# Substitutions in a minibinder against a STAS/SEC14 domain protein

The surface that this binder covers is built from loops and neighbouring helices, with exposed isoleucine, proline and tyrosine side chains lying among polar and charged groups. It belongs to a STAS/SEC14 domain-containing protein from unclassified candidate division Zixibacteria.

Target sequence: MSFSMNFTIDADQERRVIFSKIYGIWKEETAHEYHDEFMKVVQPLLTEKWVKLINLLNWKTSYPEMVAVIGEHINWCHTHNAVYSIYVVDNPITRNQLKRMIAHSDYPEECKIFASVSEADRFLKEKGF

Starting binder, 77 residues: GETKLELLTRFLMNYLNRKVKIAAKSAEDAKKLYDYLLQAVRDIVKREIKRERGGGDDDDEEDEKIVDILIKKFKNQ

Computed backbone of the complex, before any changes:
Amino acid sequence: MSFSMNFTIDADQERRVIFSKIYGIWKEETAHEYHDEFMKVVQPLLTEKWVKLINLLNWKTSYPEMVAVIGEHINWCHTHNAVYSIYVVDNPITRNQLKRMIAHSDYPEECKIFASVSEADRFLKEKGF
Amino acid sequence: GETKLELLTRFLMNYLNRKVKIAAKSAEDAKKLYDYLLQAVRDIVKREIKRERGGGDDDDEEDEKIVDILIKKFKNQ
Repeated sequence: MSFSMNFTIDADQERRVIFSKIYGIWKEETAHEYHDEFMKVVQPLLTEKWVKLINLLNWKTSYPEMVAVIGEHINWCHTHNAVYSIYVVDNPITRNQLKRMIAHSDYPEECKIFASVSEADRFLKEKGF
Repeated sequence: GETKLELLTRFLMNYLNRKVKIAAKSAEDAKKLYDYLLQAVRDIVKREIKRERGGGDDDDEEDEKIVDILIKKFKNQ
């Protein structure tokens, strides 16, 4: 488990799911810190397929400089055995910001967006996670 | 009363202004964040214009003018 004022990262090793909650206002520095902590938490899962569920319901906004950092974070995940990147967002502006980050990555088809955690979790369970 | 597009635009502009007020630490910072969030608002409103029209033909220049009018209407609320 890892946490800060801007995020939590928690591994469910049995399910092979990384759960993360995102808070507040993000800049490039925040995105770098997140990736560094994410890499530490995910280490035990890297040898087999895994997925992530990212709760963006409390994310307020981000600055444009972090788009590339998060795009490369998504690339790192999917070149290290991630199968799905699942996002939960219910605000049109933050959804648009998220879509810009996904579009910066090489793995847009692996990224799925849901309006609620329950829908996102159901999707993962149906896929065997 | 207000149209659906006007309601959407007013909501998005109010949201944008609140986020800039909370987040910005300087006038330069506020400008940067405002311009970035405004791109999102423009994208969302233009997509809704196209959806109401029944899908995307090539009238993008006219849609941008409509977006400009809507944003200007609610910019200073």

The binder's first helix meets target I25, K60, N91 and I93. Its second runs from target Y63, P64 and E65 to the stretch between P92 and R100.

All structures here are predicted, and every outcome is inferred from them without any measurement. Each trial makes a substitution in the baseline, the best design so far.

## Trial 1: E28Y

E28Y ranks worse, and the starting design remains the baseline. Binder E28, in the second helix, has no consistent target contact, and the tyrosine variant cannot be placed reliably on the target. The contacts do not explain the loss.

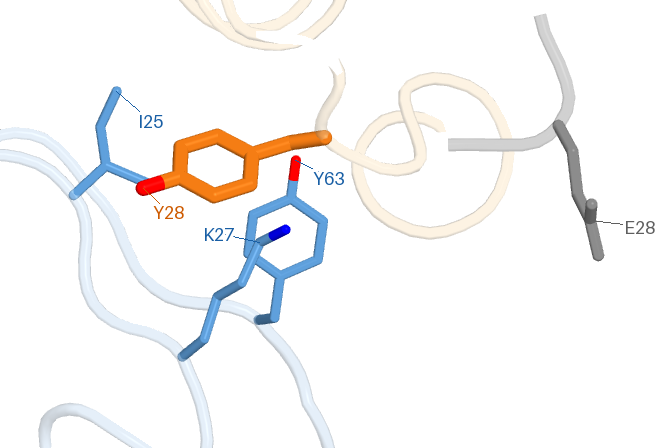
E28Y, overlaid on the earlier design's pose near target I25, K27 and Y63, with the old side chain gray, the new one orange and target residues blue. Dashes in these pictures mark polar contacts in a single prediction; only those that persist from model to model count as bonds in the text.

## Trial 2: Y15R

Y15R comes out far behind in the prediction and is dropped. Binder Y15, in the first helix, rests against target N91 and I93; with arginine, the binding arrangement becomes uncertain. A flexible, charged side chain is probably a poor replacement for the flat ring.

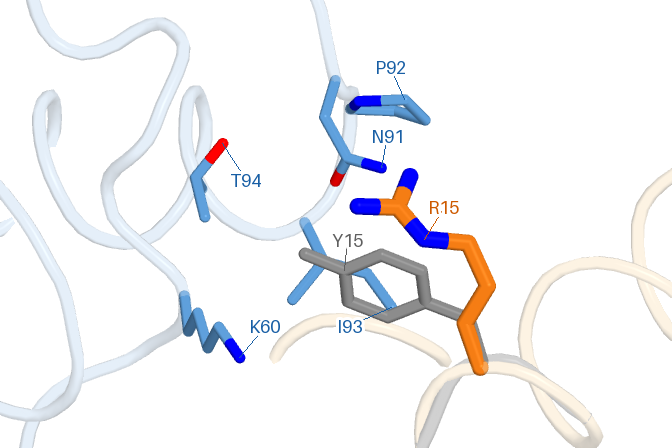
Y15R, overlaid on the earlier design's pose, with target K60, N91 and I93.

## Trial 3: D59E

With D59E, predicted binding is essentially unchanged, and the baseline keeps aspartate. Neither acid holds a lasting target contact from this binder loop, so an extra methylene with the same charge plausibly matters little.

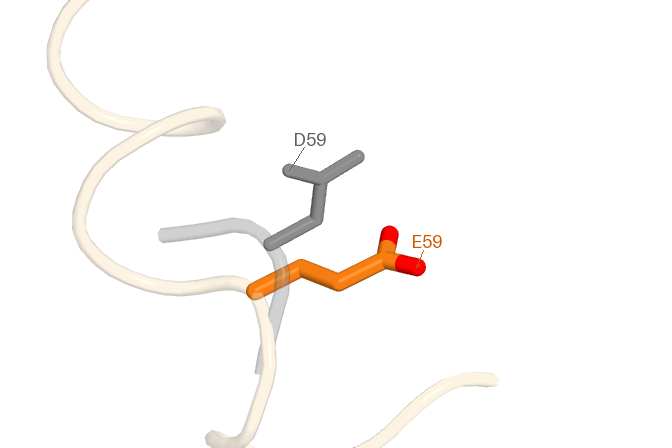
D59E, with no target residue close enough to draw.

## Trial 4: L33Q

L33Q is far inferior by the score and is not kept. Binder L33, in the second helix, lies against the ring of target Y63, whereas the glutamine variant gives no dependable complex. Glutamine is similar in size, which suggests that its polar amide is unwelcome at this nonpolar contact.

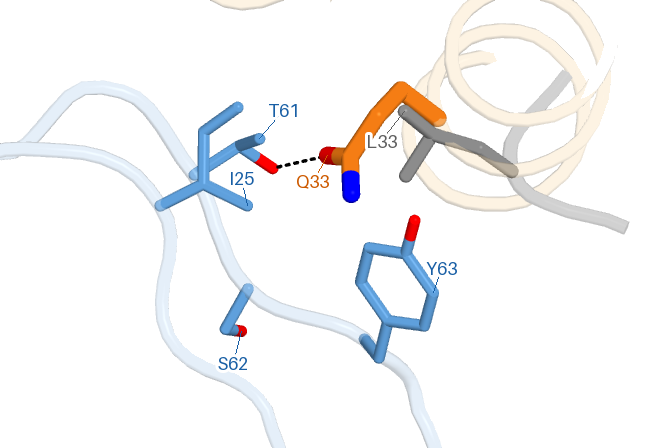
L33Q beside target I25, T61, S62 and Y63.

## Trial 5: I22E

I22E ranks better and becomes the baseline. Binder I22, in the first helix, only grazes target I25, while glutamate forms a salt bridge with target K60. The gain likely comes from exchanging a little-used hydrophobic group for a complementary charge.

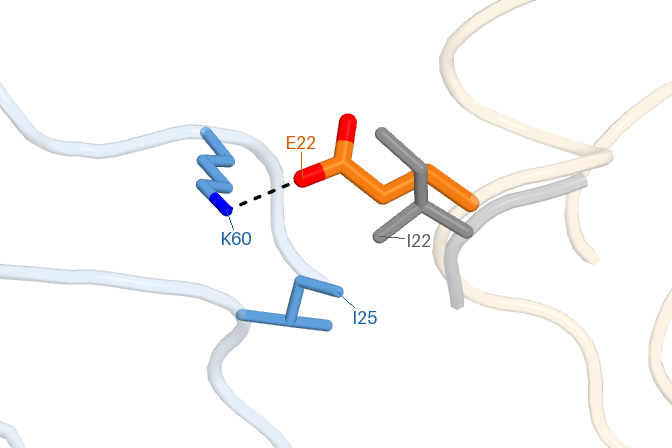
I22E with target I25 and K60.

## Trial 6: L33W

Predicted binding is sharply reduced by L33W, so leucine stays. In the new baseline, binder L33 touches target T61 as well as Y63. Tryptophan leaves the binder's placement unresolved, perhaps because its double ring needs more room than this target loop allows.

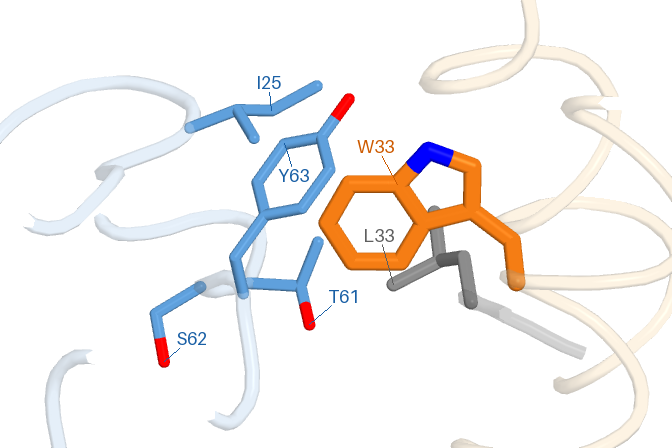
L33W beside target I25, T61, S62 and Y63.

## Trial 7: A24R

A24R comes out behind in the prediction and is set aside. Binder A24, in the loop between the first two helices, just brushes target Y63. The arginine variant has no reliable placement. Crowding or repulsion from target K27 could be responsible, but the contacts establish neither.

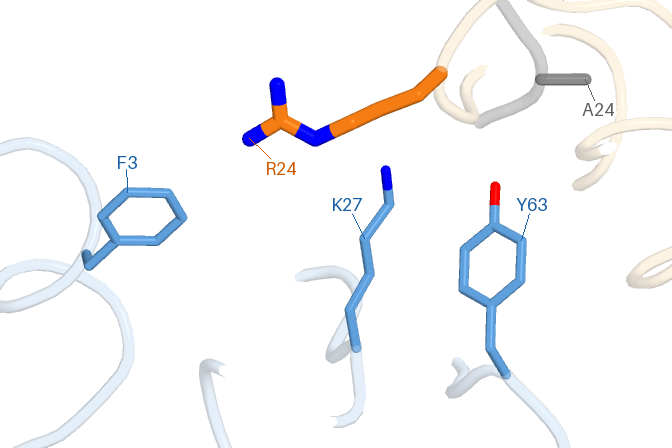
A24R near target F3, K27 and Y63.

## Trial 8: L33Y

L33Y ranks far worse, leaving the baseline as it is. The binder leucine's fit against target T61 and Y63 again gives way to an uncertain complex. Taken with glutamine and tryptophan, tyrosine suggests that this position needs both nonpolar character and moderate size.

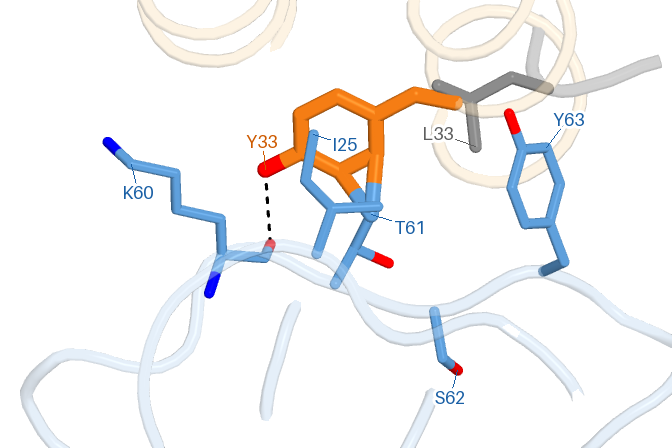
L33Y among target I25, K60, T61, S62 and Y63.

## Trial 9: D43Y

D43Y greatly reduces predicted binding and is discarded. Binder D43, in the second helix, forms a salt bridge with target R100. Neutral tyrosine cannot preserve that charge pair and adds bulk, either of which may explain why no convincing arrangement emerges.

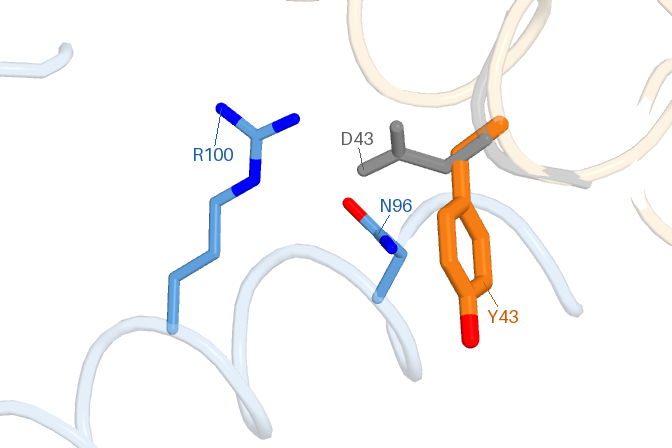
D43Y with target N96 and R100.

## Trial 10: Y36L

By the score, Y36L is far inferior, and tyrosine is retained. From the second helix, binder Y36 spans target Y63, P64, Q97 and R100, linking two parts of the site. The leucine variant cannot be positioned with confidence; its shorter side chain probably cannot cover the same ground.

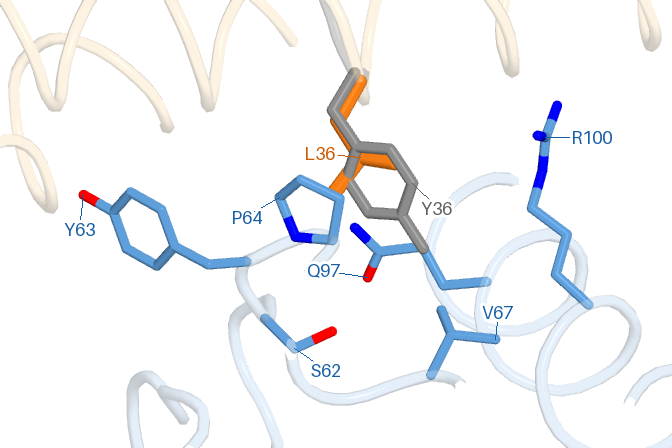
Y36L, overlaid on the earlier design's pose, with target Y63, P64, Q97 and R100.

## Trial 11: A40D

A40D comes out far ahead in the prediction and joins I22E in the baseline. Binder A40, in the second helix, touches only target N96. Aspartate lies against target I93 and Q97, hydrogen-bonds to N96 and Q97, and forms a salt bridge with R100.

Neighbouring residues gain too: binder Y36 meets target S62, binder I44 reaches target N96, and binder R47 hydrogen-bonds to that same asparagine. The short carboxylate appears well suited to this cluster of amide and guanidinium donors, which alanine's methyl group cannot satisfy.

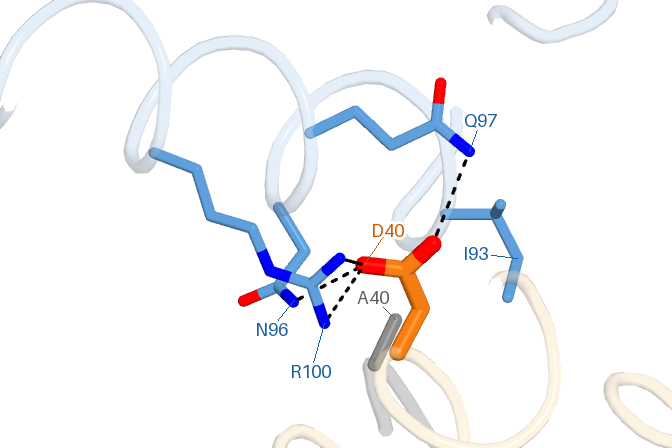
A40D among target I93, N96, Q97 and R100.

## Trial 12: I44M

I44M ranks far worse and is not adopted. Binder I44, in the second helix, sits against target P92, I93 and N96, but with methionine the complex is poorly defined. Both residues are hydrophobic, so isoleucine's compact, branched shape seems to matter.

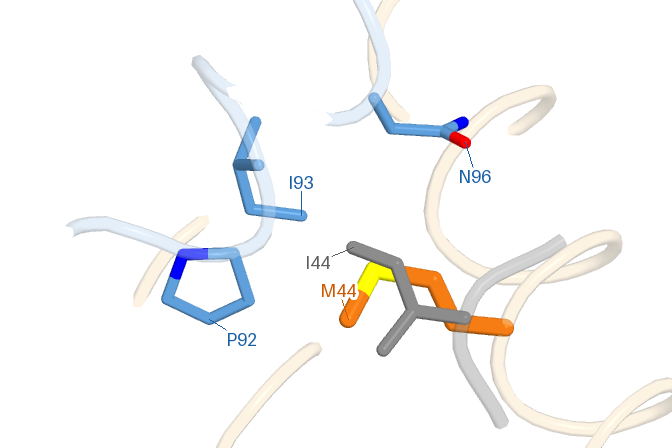
I44M beside target P92, I93 and N96.

## Trial 13: K32E

Predicted binding is much reduced with K32E, and lysine stays. Binder K32, in the second helix, touches target P64 and forms a salt bridge with E65. Glutamate instead puts a negative charge beside that acid.

Elsewhere, binder Y15 loses a hydrogen bond to the backbone of target K60, binder E22 loses its salt bridge to that lysine, and binder Y36 leaves target Q97. A new hydrogen bond from binder Y15 to target N91 and contact between binder L33 and target T61 do not compensate. Local repulsion may thus shift the wider interface.

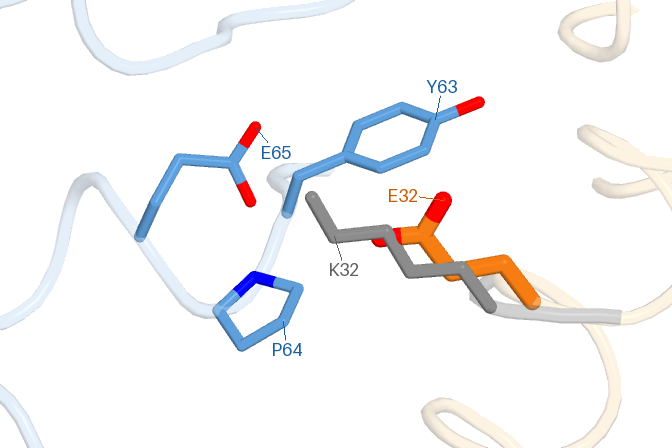
K32E with target Y63, P64 and E65.

## Trial 14: K19R

K19R is superior by the score and enters the baseline. Binder K19, in the first helix, lies along target K60; arginine keeps that contact and also reaches target T61. Its positive charge comes close to that of K60, but the broader contact apparently outweighs any repulsion.

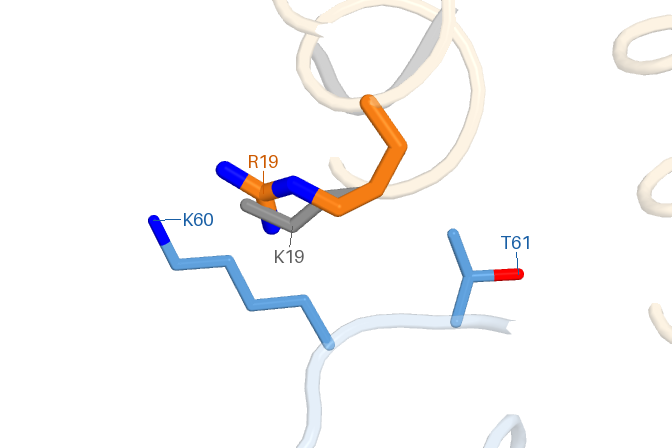
K19R beside target K60 and T61.

## Trial 15: Y15R

On the current baseline, Y15R again ranks far worse and is rejected. Arginine still touches target I93, but lacks the tyrosine's contact with target N91 and its hydrogen bond to the K60 backbone.

Binder R19 now bonds to that backbone, escaping the nearby like charge but losing target T61. Binder D40 gains contact with target N96, while binder F11 parts from target P92. These rearrangements seem unable to replace the aromatic ring.

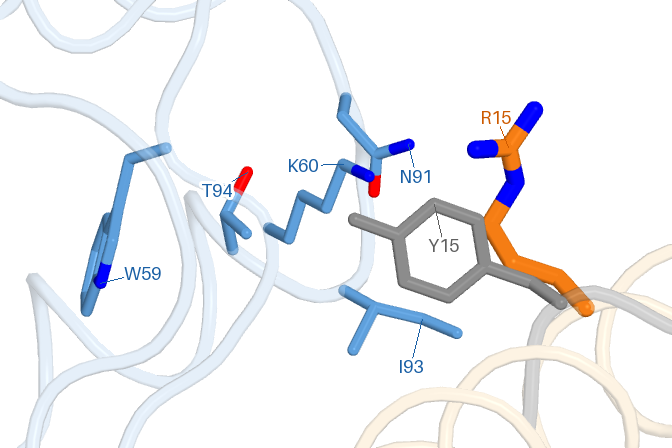
Y15R among target W59, K60, N91, I93 and T94.

## Trial 16: D59E

Tried again, D59E ranks about level with the baseline and is not carried forward. This binder loop position still makes no persistent target contact with either side chain.

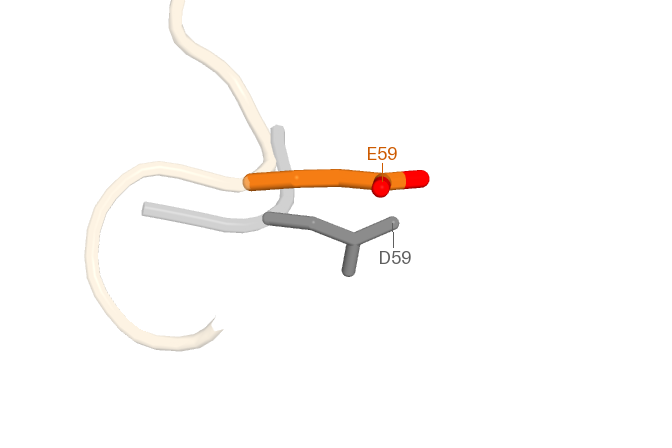
D59E, with no target residue within drawing range.

## The resulting design: K19R+I22E+A40D

The best design overall is K19R+I22E+A40D. It ranks far better than the start, and its interface is predicted with confidence.

Final sequence: GETKLELLTRFLMNYLNRRVKEAAKSAEDAKKLYDYLLQDVRDIVKREIKRERGGGDDDDEEDEKIVDILIKKFKNQ

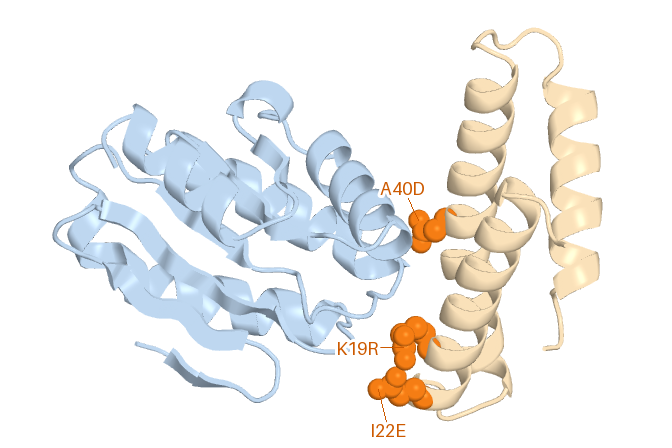
The whole final complex, with the target pale blue, the binder pale orange and the side chains of K19R+I22E+A40D as orange spheres.

## What this target wants from a binder

The predictions favor close-fitting aromatic and aliphatic side chains: binder Y15 against target N91 and I93, binder L33 against target Y63, binder Y36 reaching from target Y63 to R100, and binder I44 against target P92 and I93.

Around these, they favor complementary polar groups. Aspartates at binder positions 40 and 43 engage target N96 and R100, with position 40 also bonding to Q97. Binder E22 pairs with target K60, and binder K32 with target E65. At binder position 19, arginine is preferred to lysine beside target K60 and T61.

The predictions disfavor glutamine or large aromatics at binder position 33, arginine at 15, leucine at 36, methionine at 44, tyrosine at 43 and charge reversal at 32. Arginine at 24 and tyrosine at 28 carry smaller costs, although the original residues make little or no contact, while loop position 59 accepts either acid.